# Changing an antibody Fv against a peptidase propeptide domain-containing protein

The target is a peptidase propeptide domain-containing protein from Pseudomonadota, possibly a single domain of it.

Target sequence: MIDNDTALEIARKRAEENGWPFGEPVWIEYRPGWLGRSGRFEIETSAGMLGSKSLFEIDAATGQILSAAYIPR

Starting Fv: VH: QVQLLESGGKLVKPGGSLRLSCAASGFTFSKYPMIWIRQAPGKGLEWISYIWGLSGSAIYADSLMGRFTISRDNAKNSLYLQMNSLRTEDTAVYYCARVGKDNDGNGLMLTGLEHWGQGTLVTVSS VL: DIVMTQSPLSLPVTPGEPASISCRSSQSLVFRSGLNMLEWYLQKPGQSPQLLIYLASKRASGVPDRFSGSGSGTDFTLKISRVEAEDAGVYYCMQRMQFPFTFGGGTKVEIK

Predicted starting complex, target first:
Amino acid sequence: MIDNDTALEIARKRAEENGWPFGEPVWIEYRPGWLGRSGRFEIETSAGMLGSKSLFEIDAATGQILSAAYIPR
Amino acid sequence: QVQLLESGGKLVKPGGSLRLSCAASGFTFSKYPMIWIRQAPGKGLEWISYIWGLSGSAIYADSLMGRFTISRDNAKNSLYLQMNSLRTEDTAVYYCARVGKDNDGNGLMLTGLEHWGQGTLVTVSS
Amino acid sequence: DIVMTQSPLSLPVTPGEPASISCRSSQSLVFRSGLNMLEWYLQKPGQSPQLLIYLASKRASGVPDRFSGSGSGTDFTLKISRVEAEDAGVYYCMQRMQFPFTFGGGTKVEIK
Repeated sequence: MIDNDTALEIARKRAEENGWPFGEPVWIEYRPGWLGRSGRFEIETSAGMLGSKSLFEIDAATGQILSAAYIPR
Repeated sequence: QVQLLESGGKLVKPGGSLRLSCAASGFTFSKYPMIWIRQAPGKGLEWISYIWGLSGSAIYADSLMGRFTISRDNAKNSLYLQMNSLRTEDTAVYYCARVGKDNDGNGLMLTGLEHWGQGTLVTVSS
Repeated sequence: DIVMTQSPLSLPVTPGEPASISCRSSQSLVFRSGLNMLEWYLQKPGQSPQLLIYLASKRASGVPDRFSGSGSGTDFTLKISRVEAEDAGVYYCMQRMQFPFTFGGGTKVEIK
């Protein structure tokens, strides 16, 4: 299972590739899996600009990005 | 016990270059973003740059005009600030600081600069 | 850039009396519901800054409970319920809502 820091870097790299803001403030939350299945990390960052935010879900076992979205203000 | 120790500050002439170091111990260095902050004599605090823990990706204050480069060597537990084209207004005490982590309920935030070095003085003068 | 404005600039206080320091930001510091990206630091004479308060109202480890932070949005306050001699120094607020991180101009607390 990857840790919070690894999940943050995976999300940051994807944000950089997409030209999305990524920085502080950032919120990361682990959602545990069910019956031994791996959980996921949910990441939100606004980088404080114009109310926009970047959102990510990352598989905690593999580091695979399950979803990624940019929500403009 | 977390410790941060800056070094490398000295007297340099305008236009010169200088590299500052920050030695870290007592924590897993690669897991924490790091910050440089400076304070001109008798003045307030100014944020300079921020560096992510694992990737070493960096963010800078625009006022530096590309003259400074933050970097880290996670194998050596060391943070660096390369300063080029120095000006008299760069005279300051330079601090390194560790970005803190706060776990509030189910989530985690990067927040708080609980650990600072003692600072190193850079004087830029003819 | 978010401009941080502190008041007062200088605050002489008799030991044992309360003190109150104001910090105002040019933009909202609210990130998520209930999270205000504002920190307070104390720099004692000859020392590095030390964290007092983060997330507007949470005391850092080892900080006495006479220090409290309050406020939300753009208006924030640091209070010291009973000032002690070791509280002398310059107090700074700092926003962490967006880069560049910016500090207030400082409030010098002097013990009389």

The site on the target spans a helix bearing Asp5, Glu9 and Arg12, a loop from Phe22 to Pro25, and a strand from Val26 to Tyr30, with Glu44 on another strand. Binder residues are marked VH or VL and numbered sequentially along each chain. All structures and outcomes here come from computation, not measurement.

## VH L108M

Is complex formation predicted to be favoured or disfavoured by VH L108M?

Favoured. Like leucine, VH Met108 in CDR-H3 rests against target Asn4 and Ile28 and pairs its backbone with Ile28. The flexible methionine may fit this surface better, and elsewhere VH Leu54 gains a backbone hydrogen bond to target Glu9. This design becomes the parent sequence.

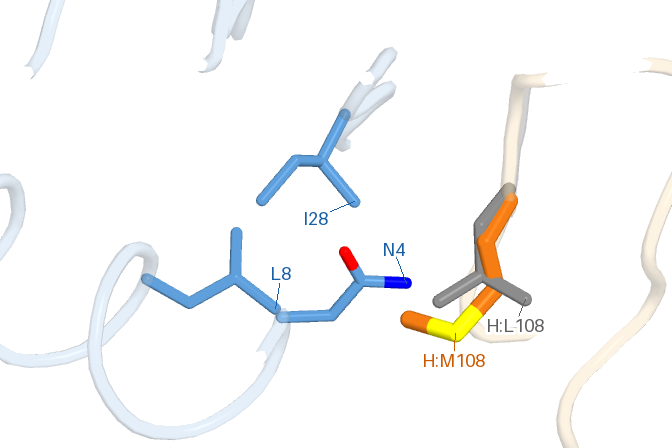
VH L108M beside target Asn4, Leu8 and Ile28, with the old side chain gray, the new one orange and target residues blue. These views use one predicted model apiece and draw its polar contacts as dashes; the description keeps to bonds found in a majority of the models.

## VH G107D

Is predicted binding gained or reduced with VH G107D?

Greatly reduced. VH Gly107 only grazes target Trp27, Ile28 and Glu29, and the aspartate design cannot be placed reliably on the target. Repulsion from Glu29 is a plausible cause, though there are no new contacts to confirm it.

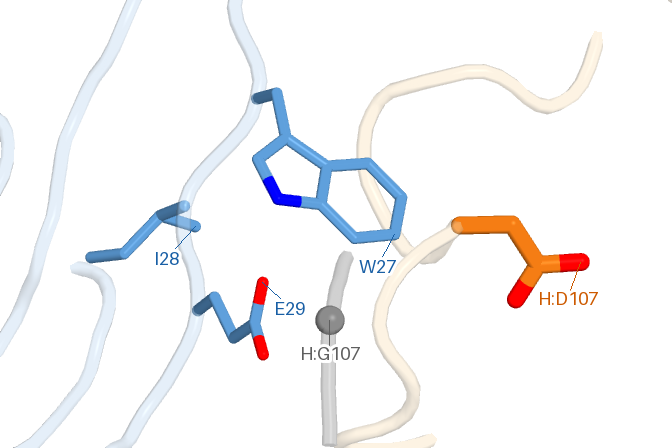
VH G107D, overlaid on the parent's pose, near target Trp27, Ile28 and Glu29.

## VH S55H and VL R96Q

Is the design with VH S55H and VL R96Q expected to outperform the parent sequence?

No, it is expected to underperform badly. VH Ser55 hydrogen-bonds to target Glu9, whereas histidine simply lies against Glu9 and Lys13. VL Gln96 reduces a salt bridge with target Glu24 to a hydrogen bond. Either loss could contribute.

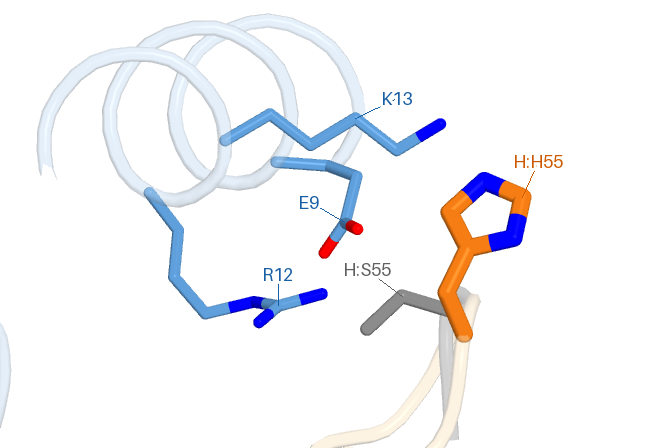
VH S55H with target Glu9, Arg12 and Lys13.

## VH T111V and VL R96S

Which word fits modelled binding with VH T111V and VL R96S: stronger or weaker?

Much weaker. Neither residue at VH 111 keeps steady contact with the target. The short VL Ser96 hardly reaches target Glu24, making the lost salt bridge the likelier cause, although valine could act indirectly.

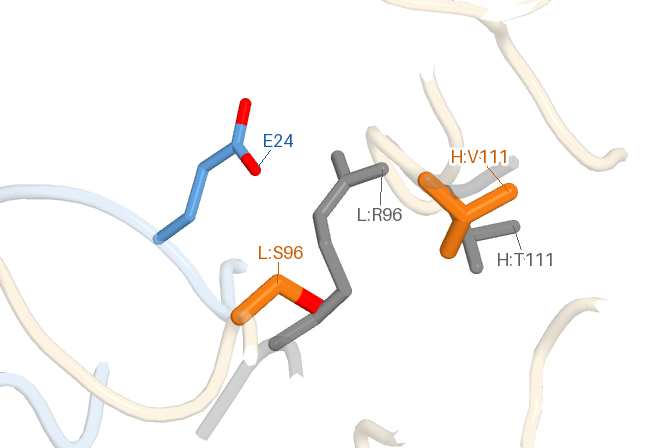
VL R96S and VH T111V with target Glu24.

## VH G53F and VH S55L

Is the Fv predicted to bind better with VH G53F and VH S55L?

No, about the same. VH Phe53 adds packing against target Asp5 and Leu8, and VH Trp52 gains a hydrogen bond to Glu9. However, VH 54 and 55 lose their bonds to Glu9, and VH Ser57 its bond to target Arg12. Gains and losses may cancel. The parent sequence stays.

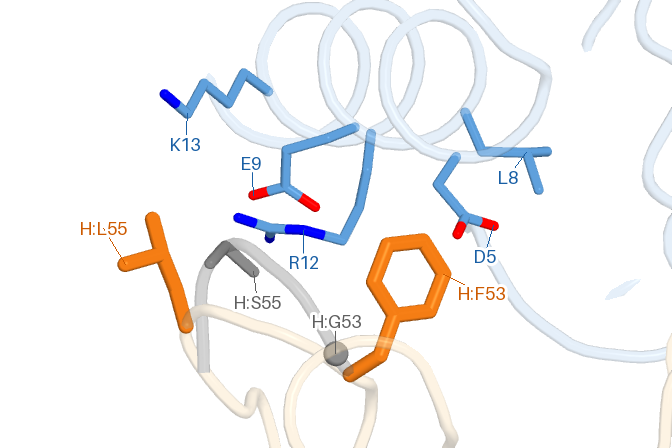
VH G53F and S55L with target Asp5, Leu8, Glu9, Arg12 and Lys13.

## VH L110I

If we introduce VH L110I, should we expect the binder to improve?

No, expect a large decline. Isoleucine touches target Glu24 and Val26 just as leucine does, so the local contacts do not explain it. Farther away, VH Lys31 loses its salt bridge to target Asp3, and VH Leu54 loses helix contacts. Branching nearer the backbone may shift how the Fv sits.

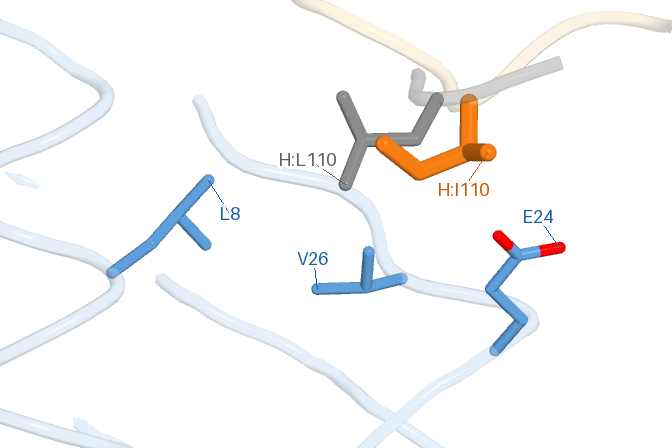
VH L110I with target Leu8, Glu24 and Val26.

## VH S55T and VH D104Y

Do VH S55T and VH D104Y favour or disfavour the modelled complex?

They disfavour it. VH Thr55 hydrogen-bonds to target Glu9 and Arg12, and VH Tyr104 leans on target Trp27, which aspartate scarcely reaches. Yet the backbone bonds from VH 54 and 55 to Glu9 disappear, as does VH Ser57's packing against Arg12. Neither change can be blamed alone.

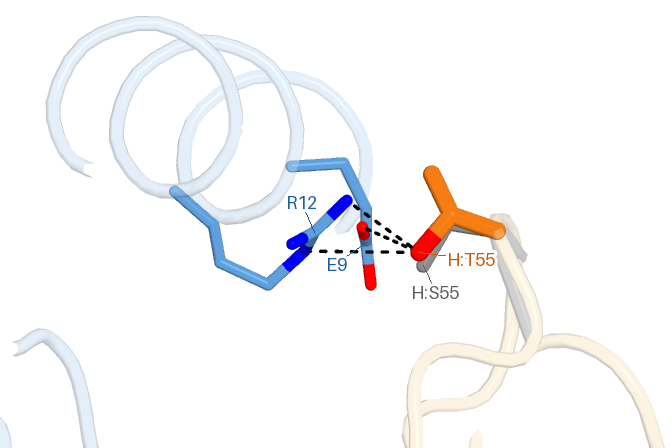
VH S55T with target Glu9 and Arg12.

## VH K31H and VH L54S

Is computed binding gained or reduced with VH K31H and VH L54S?

Sharply reduced. VH His31 still touches target Asp5 but lacks lysine's salt bridge to Asp3. VH Ser54 hydrogen-bonds to target Glu9 but gives up leucine's packing against Asp5 and Glu9. This acidic patch may need the positive charge, the nonpolar cover, or both.

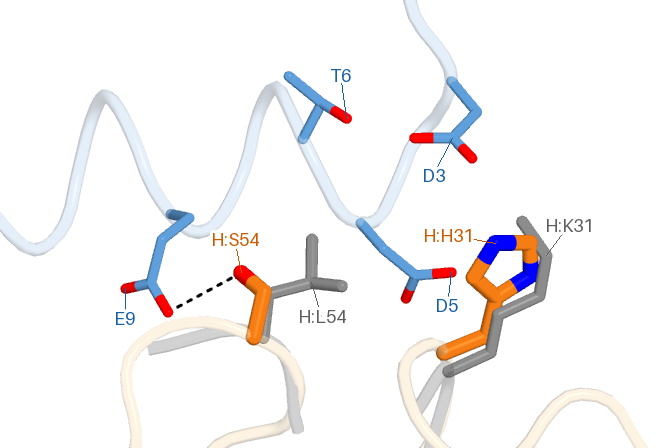
VH L54S and K31H with target Asp3, Asp5, Thr6 and Glu9.

## VL R96N

Is it fair to predict that the VL R96N design outperforms the parent sequence?

No, it is predicted to underperform. Asparagine hydrogen-bonds to target Glu24 where arginine forms a salt bridge. Because this change stands alone, it is the clearest evidence that a short, neutral amide cannot replace the long, charged side chain.

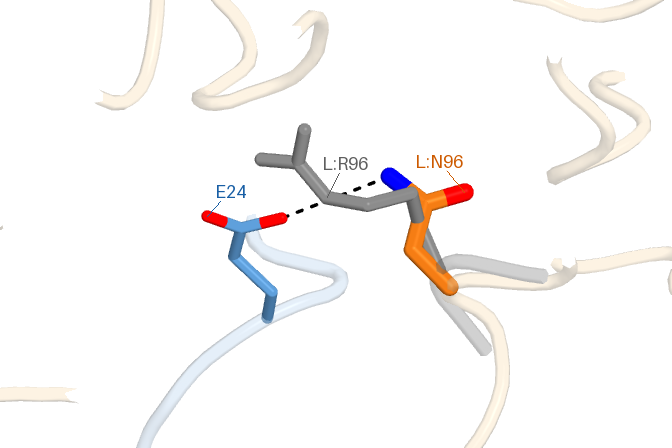
VL R96N with target Glu24.

## VH S57A and VL F99Y

Is predicted binding stronger or weaker with VH S57A and VL F99Y?

Stronger. VL Phe99 only brushes target Gly23 and Glu24, while tyrosine settles against Gly23 and hydrogen-bonds to the Glu24 backbone, presumably through its hydroxyl. VH Ala57 loses serine's hydrogen bond to target Arg12 but keeps the packing. Tyrosine looks the likelier contributor, though neither change is tested alone. Both enter the parent sequence.

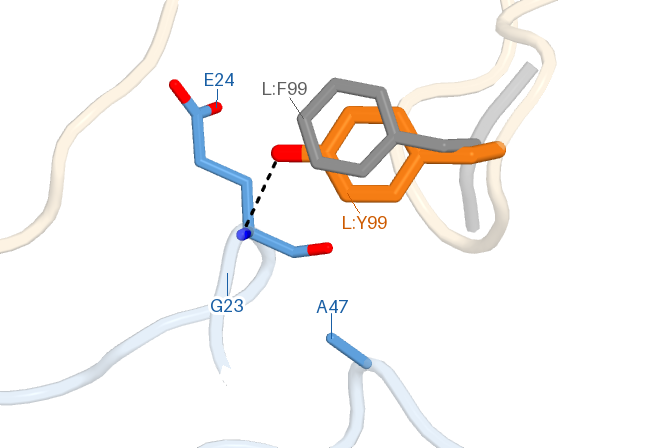
VL F99Y with target Gly23, Glu24 and Ala47.

## VH G107K and VL G34D

Does the modelled Fv bind better with VH G107K and VL G34D?

No, about the same. VH Lys107 lies along target Trp27 and Glu29, which glycine only skims, but forms no salt bridge. VL 34 has no lasting target contact before or after. Neither change is kept.

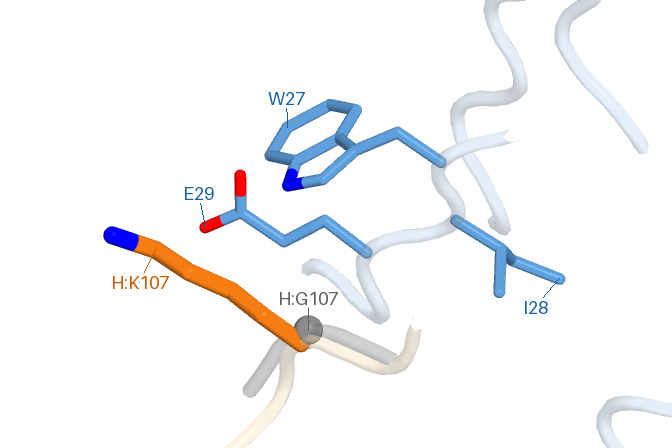
VH G107K with target Trp27, Ile28 and Glu29.

## VH V99Y and VH N106W

Should we expect improvement from VH V99Y and VH N106W?

No, expect a steep decline. VH Asn106 pairs its backbone with target Tyr30, and tryptophan loses that bond while making only glancing contact with the strand. VH Tyr99 loses valine's faint touch on target Glu24, and VH Leu110 comes off Val26. One or both bulky rings may distort CDR-H3.

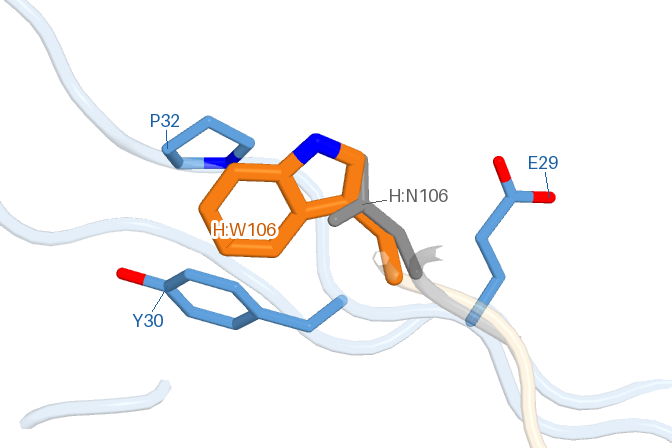
VH N106W with target Glu29, Tyr30 and Pro32.

## VH M109L

Is complex formation predicted to be favoured or disfavoured by VH M109L?

Neither; it is essentially unaffected. Methionine and leucine both sit against target Trp27, suggesting that its ring accepts either medium-sized nonpolar partner. The parent sequence keeps methionine.

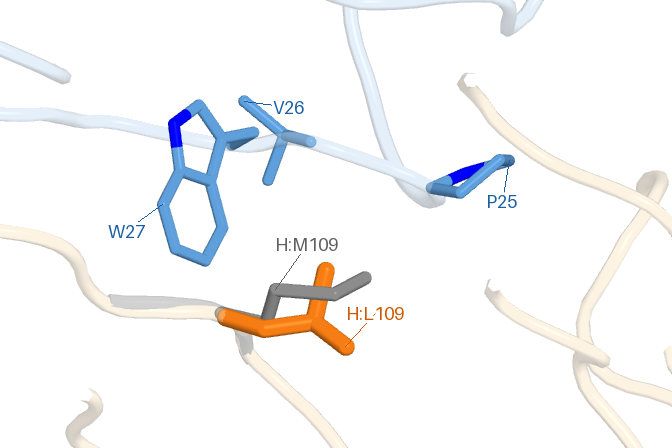
VH M109L with target Pro25, Val26 and Trp27.

## VH M109L and VL R96S

Is predicted binding gained or reduced when VH M109L is joined by VL R96S?

Reduced. VH Leu109 preserves the contact with target Trp27, but VL Ser96 forfeits the salt bridge to Glu24. Since M109L alone makes little difference, the decline points to R96S.

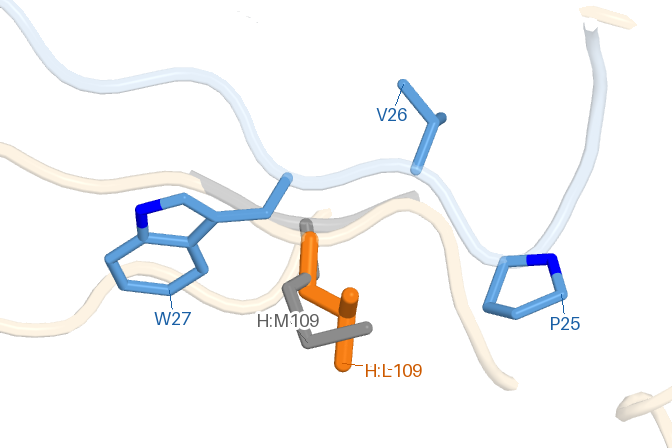
VH M109L in this paired design, with target Pro25, Val26 and Trp27.

## VH G107K

Is VH G107K alone expected to outperform the parent sequence?

No, predicted performance is on par. Lysine again adds contact with target Trp27 and Glu29, and is not kept. There appears to be room for a side chain here, so aspartate's poor result may reflect charge more than size.

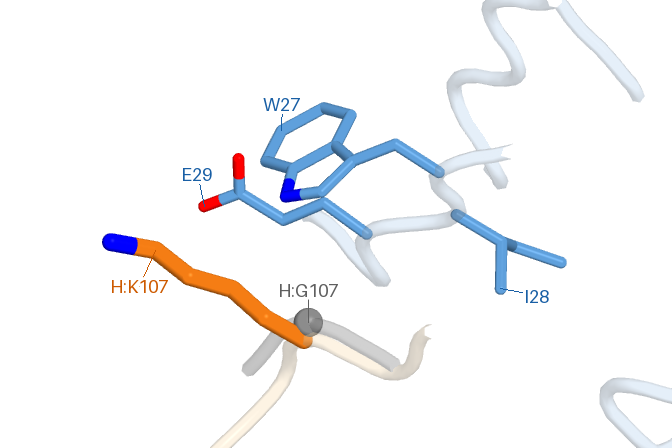
VH G107K alone, with target Trp27, Ile28 and Glu29.

## VH G107R and VL M37V

Is computed binding stronger or weaker with VH G107R and VL M37V?

Neither; about equal. VH Arg107 and VL Leu35 gain contact with target Trp27, while the shorter VL Val37 nearly loses methionine's contact with Pro25. VH Leu54's backbone bond to target Glu9 also goes, so that bond seems dispensable. These effects may be small or may offset each other, and the parent sequence stays.

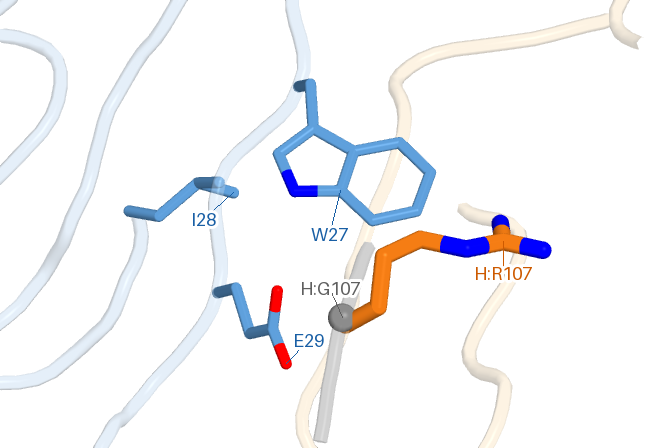
VH G107R with target Trp27, Ile28 and Glu29.

## What this target wants from a binder

The best design carries VH L108M, VH S57A and VL F99Y. It is predicted to bind far better than the starting Fv, with a confidently modelled interface.

Final Fv: VH: QVQLLESGGKLVKPGGSLRLSCAASGFTFSKYPMIWIRQAPGKGLEWISYIWGLSGAAIYADSLMGRFTISRDNAKNSLYLQMNSLRTEDTAVYYCARVGKDNDGNGMMLTGLEHWGQGTLVTVSS VL: DIVMTQSPLSLPVTPGEPASISCRSSQSLVFRSGLNMLEWYLQKPGQSPQLLIYLASKRASGVPDRFSGSGSGTDFTLKISRVEAEDAGVYYCMQRMQYPFTFGGGTKVEIK

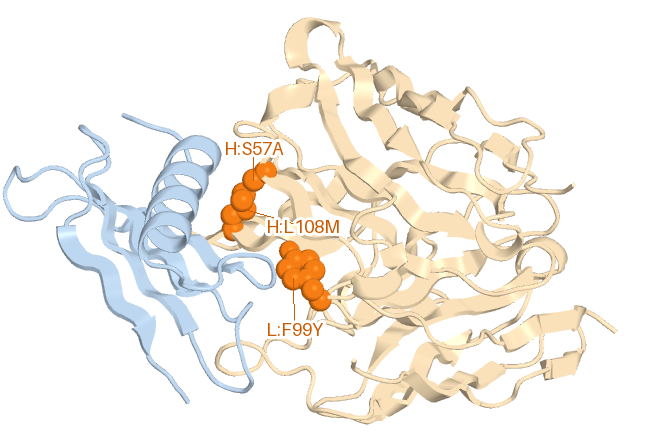
The whole final complex, with the target pale blue, the binder pale orange and side chains that differ from the start as orange spheres.

The predictions favour a binder that surrounds target Glu24, with a positive arginine at VL 96, a hydrogen bond from VH Tyr50 and packing from VH Leu110. Tyrosine at VL 99, favoured together with alanine at VH 57, adds a bond to that residue's backbone.

Along the target strand, they favour backbone pairing through VH Asn106 and Met108, with methionine or leucine at VH 109 against Trp27. VL Phe31 and Arg32 also cover that ring, and Arg32 pairs with target Glu44, though neither is varied here. Around the helix, the favoured arrangement has positive VH Lys31 by target Asp3, nonpolar VH Leu54 over Asp5 and Glu9, and small, polar VH Ser55 bonding to Glu9 and Arg12.

The predictions argue against neutral polar replacements at VL 96, aspartate at VH 107, isoleucine at VH 110, and large aromatics at VH 99 and 106 together. Extra contact with target Trp27 brings no clear predicted benefit, so keeping the existing charge pairs and strand pairing comes first.